# Side-chain swaps in a minibinder against ribosomal protein bS20

The binder covered a mostly helical surface of small ribosomal subunit protein bS20, where lysine and arginine side chains lay alongside a polar patch of asparagine and glutamine, a few hydrophobic residues and a short loop. All structures and effects on binding described here were computed predictions, plausible but never measured.

Target sequence: MANIKSQIKRNRQNEKRRLRNKSVKSSLKTAIRKFHEAAETGDVEKATVLMRDAARKLDKAASKGVIHANQAANRKSAIAKRVASFSA

Starting minibinder, 94 residues: ESRFARFFAGQEAANAEDMVEVVREFLAQGASEDDQRDLINAVYNQIMEMDDPEEIREYVDALERIAGDFSPELQRSIDETVAWYRREIEEAEQ

Folding the sequences together gives this model.
């Protein structure tokens, strides 16, 4: 059983992790939104550039433990398929 | 605009049970694997926006209940993700 001092240290670490994760999540959300905006306009060149940026951020977020690797993989698959549909 | 379109556009469900309702209604229409992938991505986006561990737990628990409605490949991926979130919440509570 963890003592009170250990729980206090753990709670402070969890709070710092949450704040750091919030920054990473905000950056990822912006990257995904910009991708969707470009895809909606049909600008395939811009959407491709933004897809690559979002994919990098998804991978980085997964490596930092902000999201699960399956979340990153599933999202990357969806945005790549959307971009591929322009070229087909 | 339909409830599905708003959900996919990132408008949050009011609660975990509203999310379950939207997901099940969409899947009942005979969603393709790609549609199911888009649907779960929308759910993950909502969870990602949450800061409250109790709210995240409610959504994750609800997601576990409906994971079997997705394709077998997606169900396995979802189950792994649910288990991961549960570990993250437990760690945050210690």
């Amino acid at each position: 059983m963890a003592n009170i001092k250990s729980q206090i240290k753990r709670n402070r670490q969890n709070e710092k992790r949450r704040l750091r994760n919030k920054s990473v999540k905000s950056s990822l959300k912006t990257a995904i939104r910009k991708f969707h905006e470009a895809a909606e306009t049909g600008d395939v060149e811009k959407a491709t550039v933004l897809m690559r940026d979002a994919a990098r951020k998804l991978d980085k977020a997964a490596s930092k433990g902000v999201i699960h690797a399956n979340q990153a993989a599933n999202r990357k698959s969806a945005i790549a398929k959307r971009v591929a549909s322009f070229s087909a | 605009e339909s409830r599905f379109a708003r959900f996919f556009a990132g408008q949050e469900a009011a609660n975990a049970e509203d999310m379950v309702e939207v997901v099940r209604e969409f899947l009942a229409q005979g969603a393709s694997e790609d549609d199911q992938r888009d649907l779960i991505n929308a759910v993950y986006n909502q969870i990602m926006e949450m800061d409250d561990p109790e709210e995240i737990r409610e959504y994750v628990d609800a997601l576990e209940r409906i994971a079997g409605d997705f394709s077998p490949e997606l169900q396995r991926s979802i189950d792994e993700t649910v288990a991961w979130y549960r570990r993250e919440i437990e760690e945050a509570e210690q």

From binder helix 3, R37, N41 and Y44 met the patch formed by target Q71, N74 and R75, while D34 and E49 paired with target lysines. Binder helix 5 lay against target N70, Q71 and the G65–H68 loop. Each trial made one swap in the template, meaning the best design up to that point.

## Trial 1: Q11R

Q11R left predicted binding about the same and was not kept. Neither glutamine nor arginine at this binder loop position made lasting contact with the target, so the added charge had no evident partner.

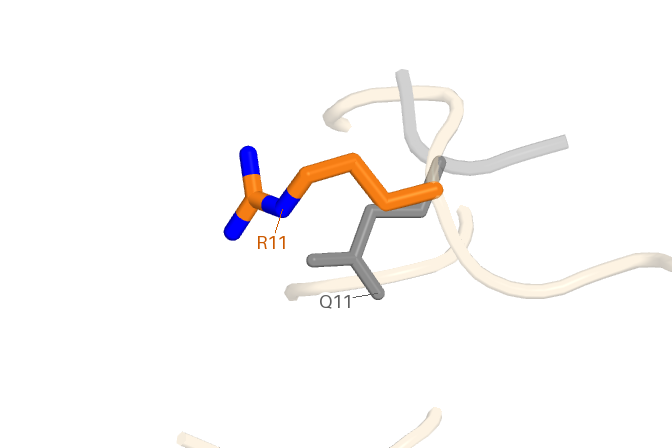
Binder swap Q11R, with the old side chain gray and the new one orange; target residues, otherwise blue, are too distant to appear. Dashes in these pictures mark polar contacts in a single prediction; the text goes by what most predictions agree on, which may be fewer bonds.

## Trial 2: E1P

With E1P, predicted affinity was higher, and the variant became the template. The binder's first residue lay in a loop and engaged the target in neither form. Proline removes a negative charge and restricts the backbone, but the contacts did not explain the gain.

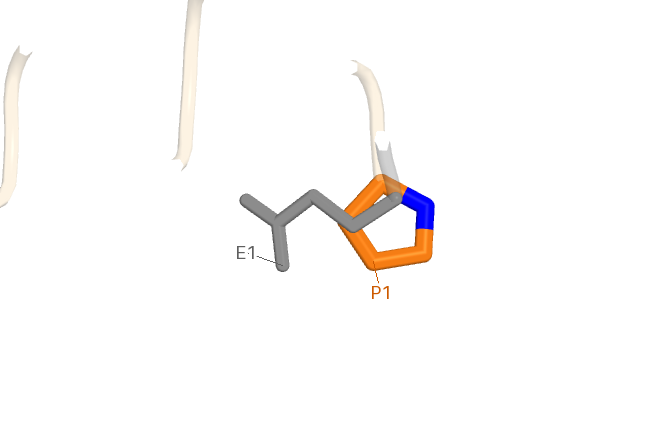
Binder swap E1P, with no target residue near enough to draw.

## Trial 3: E80S

Predicted binding was much weaker after E80S, which was discarded. On binder helix 5, E80 had hydrogen-bonded to target N70. The serine variant could not be placed reliably on the target, perhaps because so short a side chain could not reach that partner.

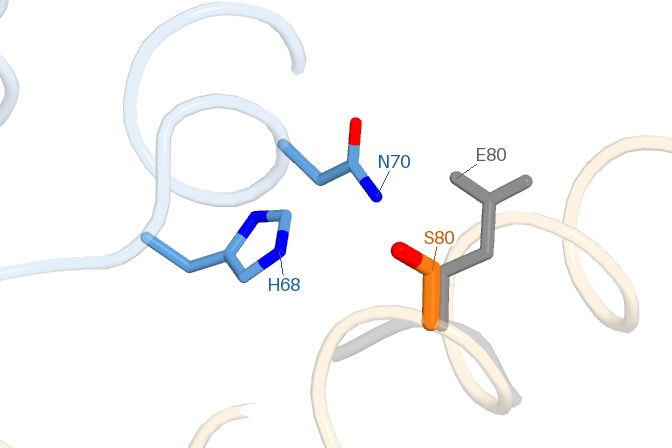
Binder swap E80S beside target H68 and N70.

## Trial 4: R37Y

R37Y greatly reduced predicted binding, so the template kept arginine. R37, on binder helix 3, had both rested against target N74 and hydrogen-bonded to it. Tyrosine preserved only the packing, suggesting that this target amide needed a well-placed polar partner as well as a surface to lie against.

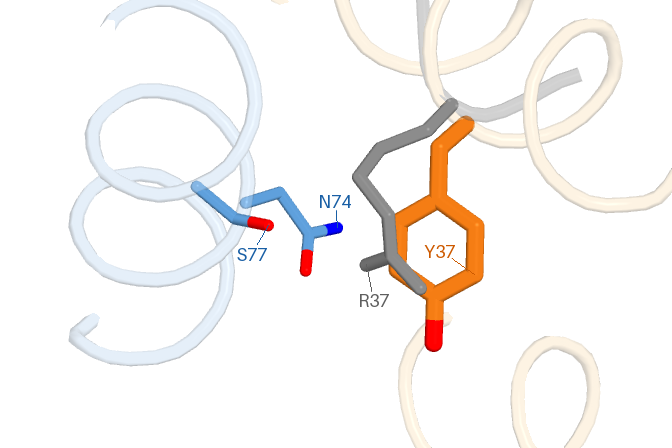
Binder swap R37Y with target N74 and target S77.

## Trial 5: Y85T

The Y85T variant was expected to be a far weaker binder and was dropped. Y85, on binder helix 5, had lain against target Q71 and formed a hydrogen bond with it. Threonine maintained neither interaction, probably because its hydroxyl sits too close to the backbone to span the gap.

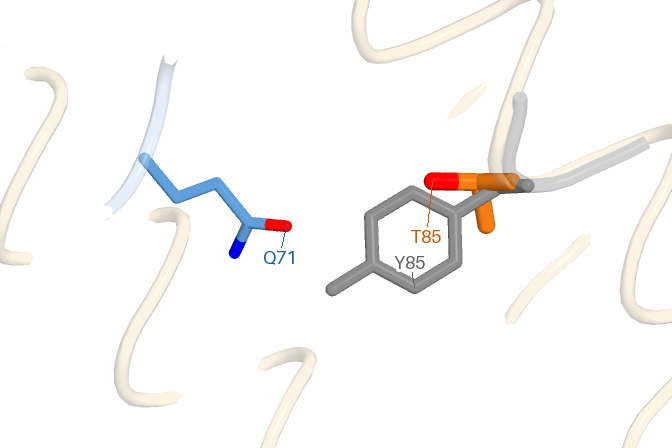
Binder swap Y85T next to target Q71.

## Trial 6: Y44N

Y44N gave much lower predicted affinity and was set aside. Y44 had contacted target Q71 from binder helix 3, and with asparagine the arrangement of the complex became uncertain. A small amide presumably could not replace the broad packing surface of the ring.

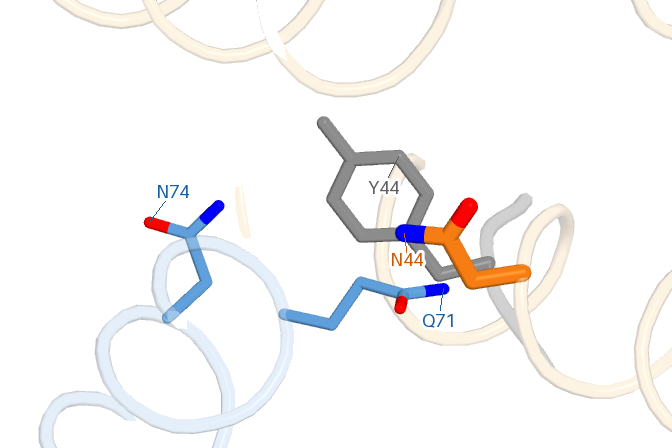
Binder swap Y44N near target Q71 and N74.

## Trial 7: I40L

Predicted binding improved with I40L, which joined E1P in the template. Both isomers only grazed target N74 from binder helix 3, but neighboring binder N41 gained a hydrogen bond to the backbone of target R75. Moving the side-chain branch away from the helix backbone may have let N41 settle more favorably.

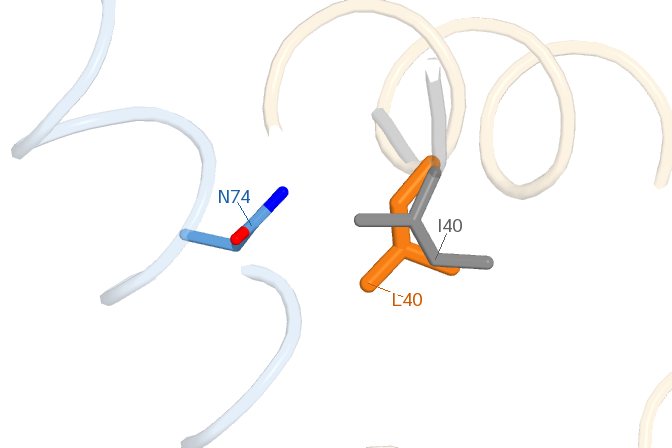
Binder swap I40L alongside target N74.

## Trial 8: F26Y

F26Y made little difference to predicted affinity, and the template stood. This position on binder helix 2 had no persistent contact with the target, with or without the added hydroxyl.

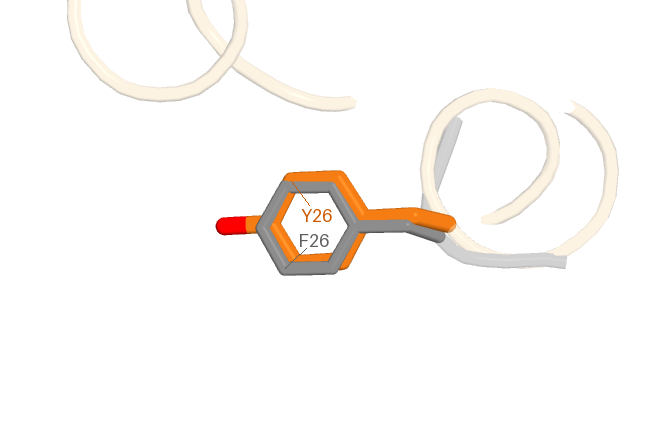
Binder swap F26Y, with no target residue in drawing range.

## Trial 9: S77R

After S77R on binder helix 5, predicted binding was far weaker, and serine was retained. Arginine kept the packing and backbone hydrogen bond with target N70, but contacts shifted along binder helix 3. Binder D38 gained a salt bridge to target K81, and binder Y44 and N45 came against target N74 and R75, respectively. Meanwhile, binder R37 and N41 lost side-chain hydrogen bonds to target N74, and R37 also lost its packing there. The interactions around N74 apparently mattered more than those gained.

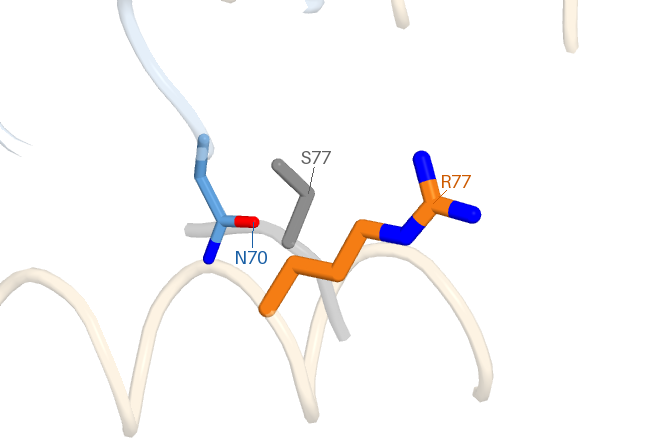
Binder swap S77R beside target N70.

## Trial 10: E80R

E80R sharply lowered predicted affinity and was rejected. The hydrogen bond from binder helix 5 to target N70 through E80 gave way to glancing contact with target H68 and N70. Together with E80S, this suggested that length alone was insufficient and that an acidic hydrogen-bond acceptor suited this site on a basic target.

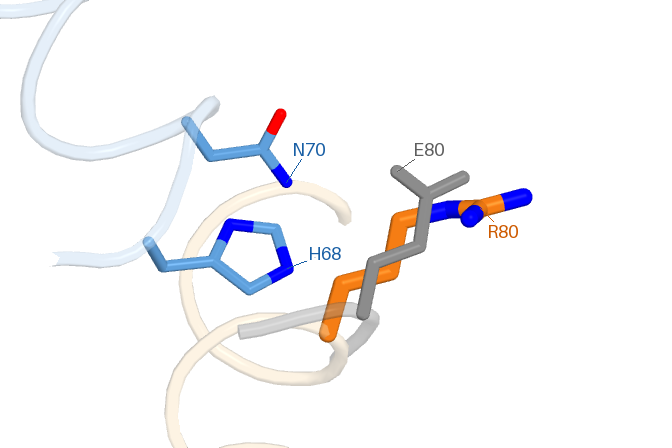
Binder swap E80R with target H68 and N70.

## Trial 11: Y85N

Predicted binding was greatly reduced by Y85N, leaving the template as it was. Where tyrosine had packed and hydrogen-bonded against target Q71, asparagine yielded no dependable placement of the binder. As with threonine, a small polar group seemed unable to stand in for the ring's reach and surface.

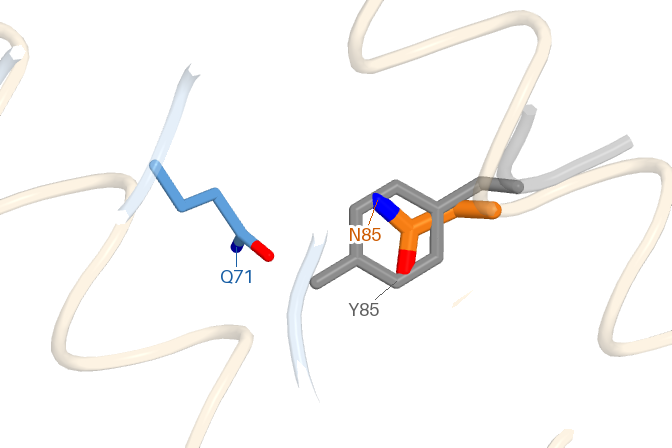
Binder swap Y85N near target Q71.

## Trial 12: N41H

N41H was expected to make a much weaker binder and was not adopted. N41, on binder helix 3, had nestled against target N74 and R75, with hydrogen bonds involving both side-chain and backbone atoms. The histidine complex was too uncertain to interpret, though the larger ring may not have fitted that network.

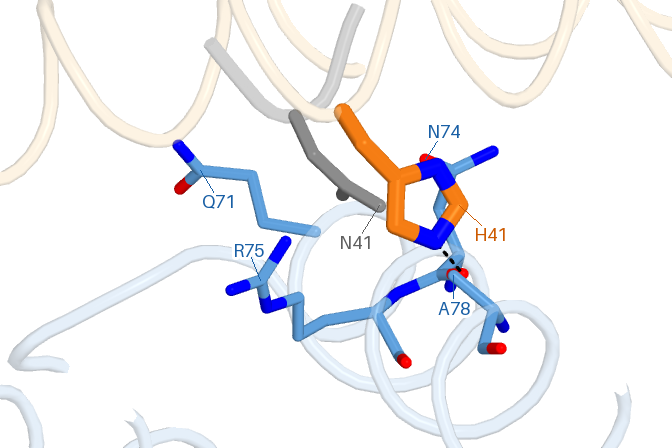
Binder swap N41H among target Q71, N74, R75 and A78.

## Trial 13: N45M

N45M gave stronger predicted binding and was carried forward. On binder helix 3, a hydrogen bond to target R75 was exchanged for light contact with target I32 and R75. Flexible, nonpolar methionine may have suited the isoleucine and the arginine's hydrocarbon stem, although such faint contacts offered only a partial explanation.

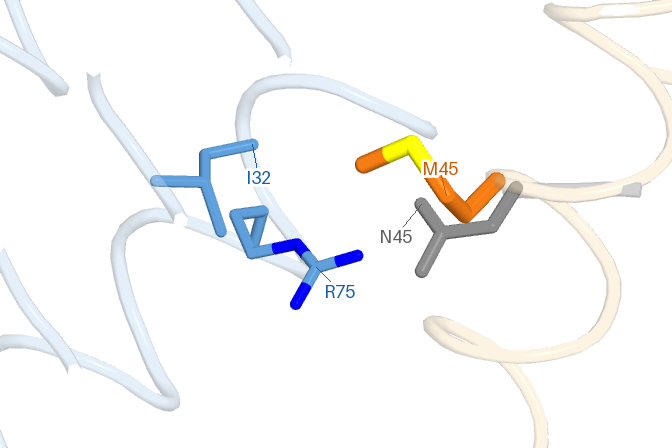
Binder swap N45M next to target I32 and R75.

## Trial 14: N41R

With N41R, predicted affinity was far lower, so asparagine stayed. N41 had hydrogen-bonded to the backbone of both target N74 and R75 in this template, whereas the arginine variant could not be positioned with confidence. Like histidine, arginine was probably too large for so close an approach, and target R75 may also have repelled it.

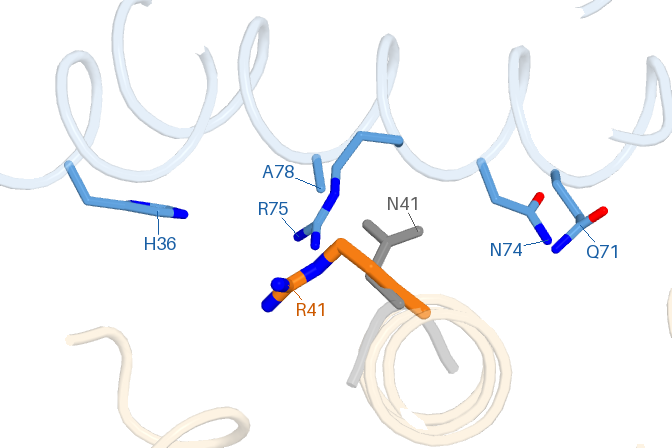
Binder swap N41R among target H36, Q71, N74, R75 and A78.

## Trial 15: L40M

L40M reduced predicted binding, and leucine remained. Methionine pressed more fully against target N74, and binder S77 gained a hydrogen bond to that residue. However, binder R37 lost its backbone hydrogen bond to target N74, and binder N41 lost bonds to target N74 and the R75 backbone. As with I40L, position 40 appeared to act through its neighbors' hydrogen bonds.

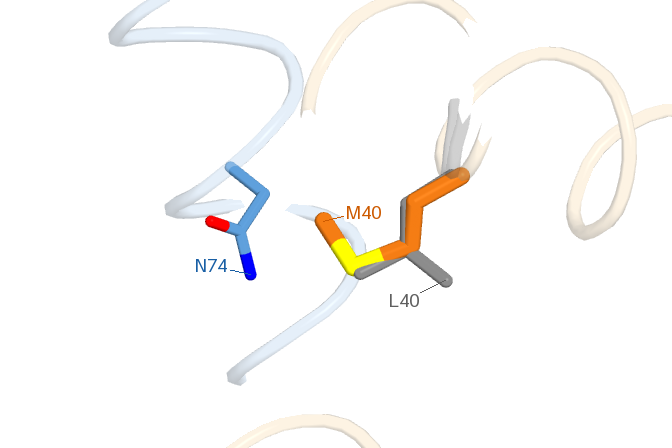
Binder swap L40M beside target N74.

## Trial 16: E49D

Predicted binding was essentially unchanged by E49D, which was not retained. On binder helix 3, aspartate preserved the packing and salt bridge with target K29, which binder M48 now also contacted. The flexible lysine seemed to accommodate an acid of either length.

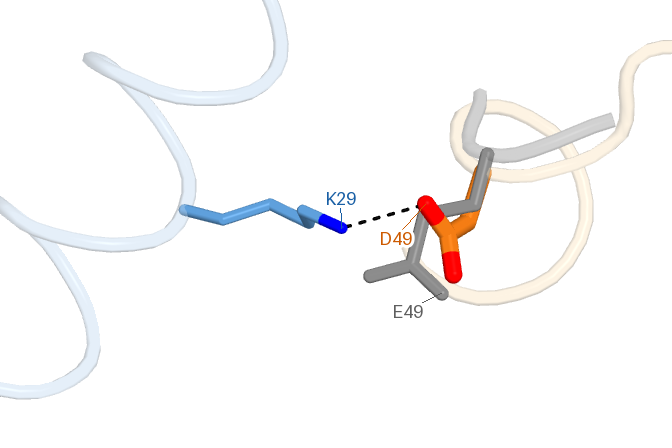
Binder swap E49D with target K29.

## Trial 17: D38P

The D38P variant had about the same predicted affinity and did not replace the template. Both residues merely brushed target A78. Binder R37 no longer lay near the like-charged target K81, but binder N41 lost its hydrogen bond to the backbone of target N74. These effects may have offset each other, and proline's usual cost in a helix was not apparent here in helix 3.

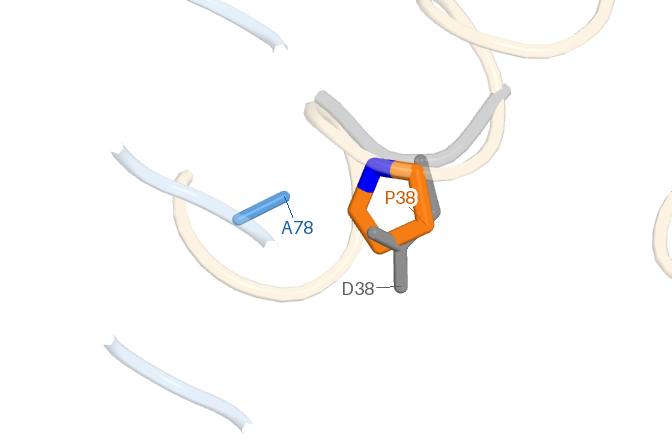
Binder swap D38P near target A78.

## The resulting design

The best design combined E1P, I40L and N45M. It was expected to be a much stronger binder than the starting design, and its interface was modelled with confidence.

Final sequence: PSRFARFFAGQEAANAEDMVEVVREFLAQGASEDDQRDLLNAVYMQIMEMDDPEEIREYVDALERIAGDFSPELQRSIDETVAWYRREIEEAEQ

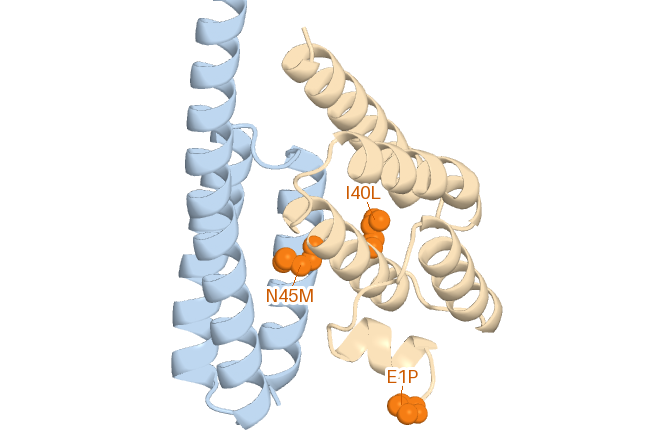
The whole final complex, with the target pale blue, the binder pale orange and side chains that differ from the start as orange spheres.

## What this target wants from a binder

The predictions favored precise polar contacts with target N70, Q71, N74 and R75. On the binder, that meant a compact amide at 41, arginine at 37 to hydrogen-bond with target N74, glutamate at 80 to reach target N70, and tyrosine rings at 44 and 85 against target Q71. Beside these, leucine was preferred at binder position 40 and methionine at 45.

Binder D34 and E49 formed salt bridges with target K81 and K29, and either acid served at 49. Binder M48 and W84 covered target I67, and binder T81 met target H68 and Q71, although positions 34, 48, 81 and 84 were never varied.

The predictions disfavored shrinking the interface tyrosines, enlarging binder N41 or removing the acid at 80. They also disfavored swaps that cost side-chain hydrogen bonds to target N74, as R37Y, S77R and L40M did, even when new contacts appeared elsewhere.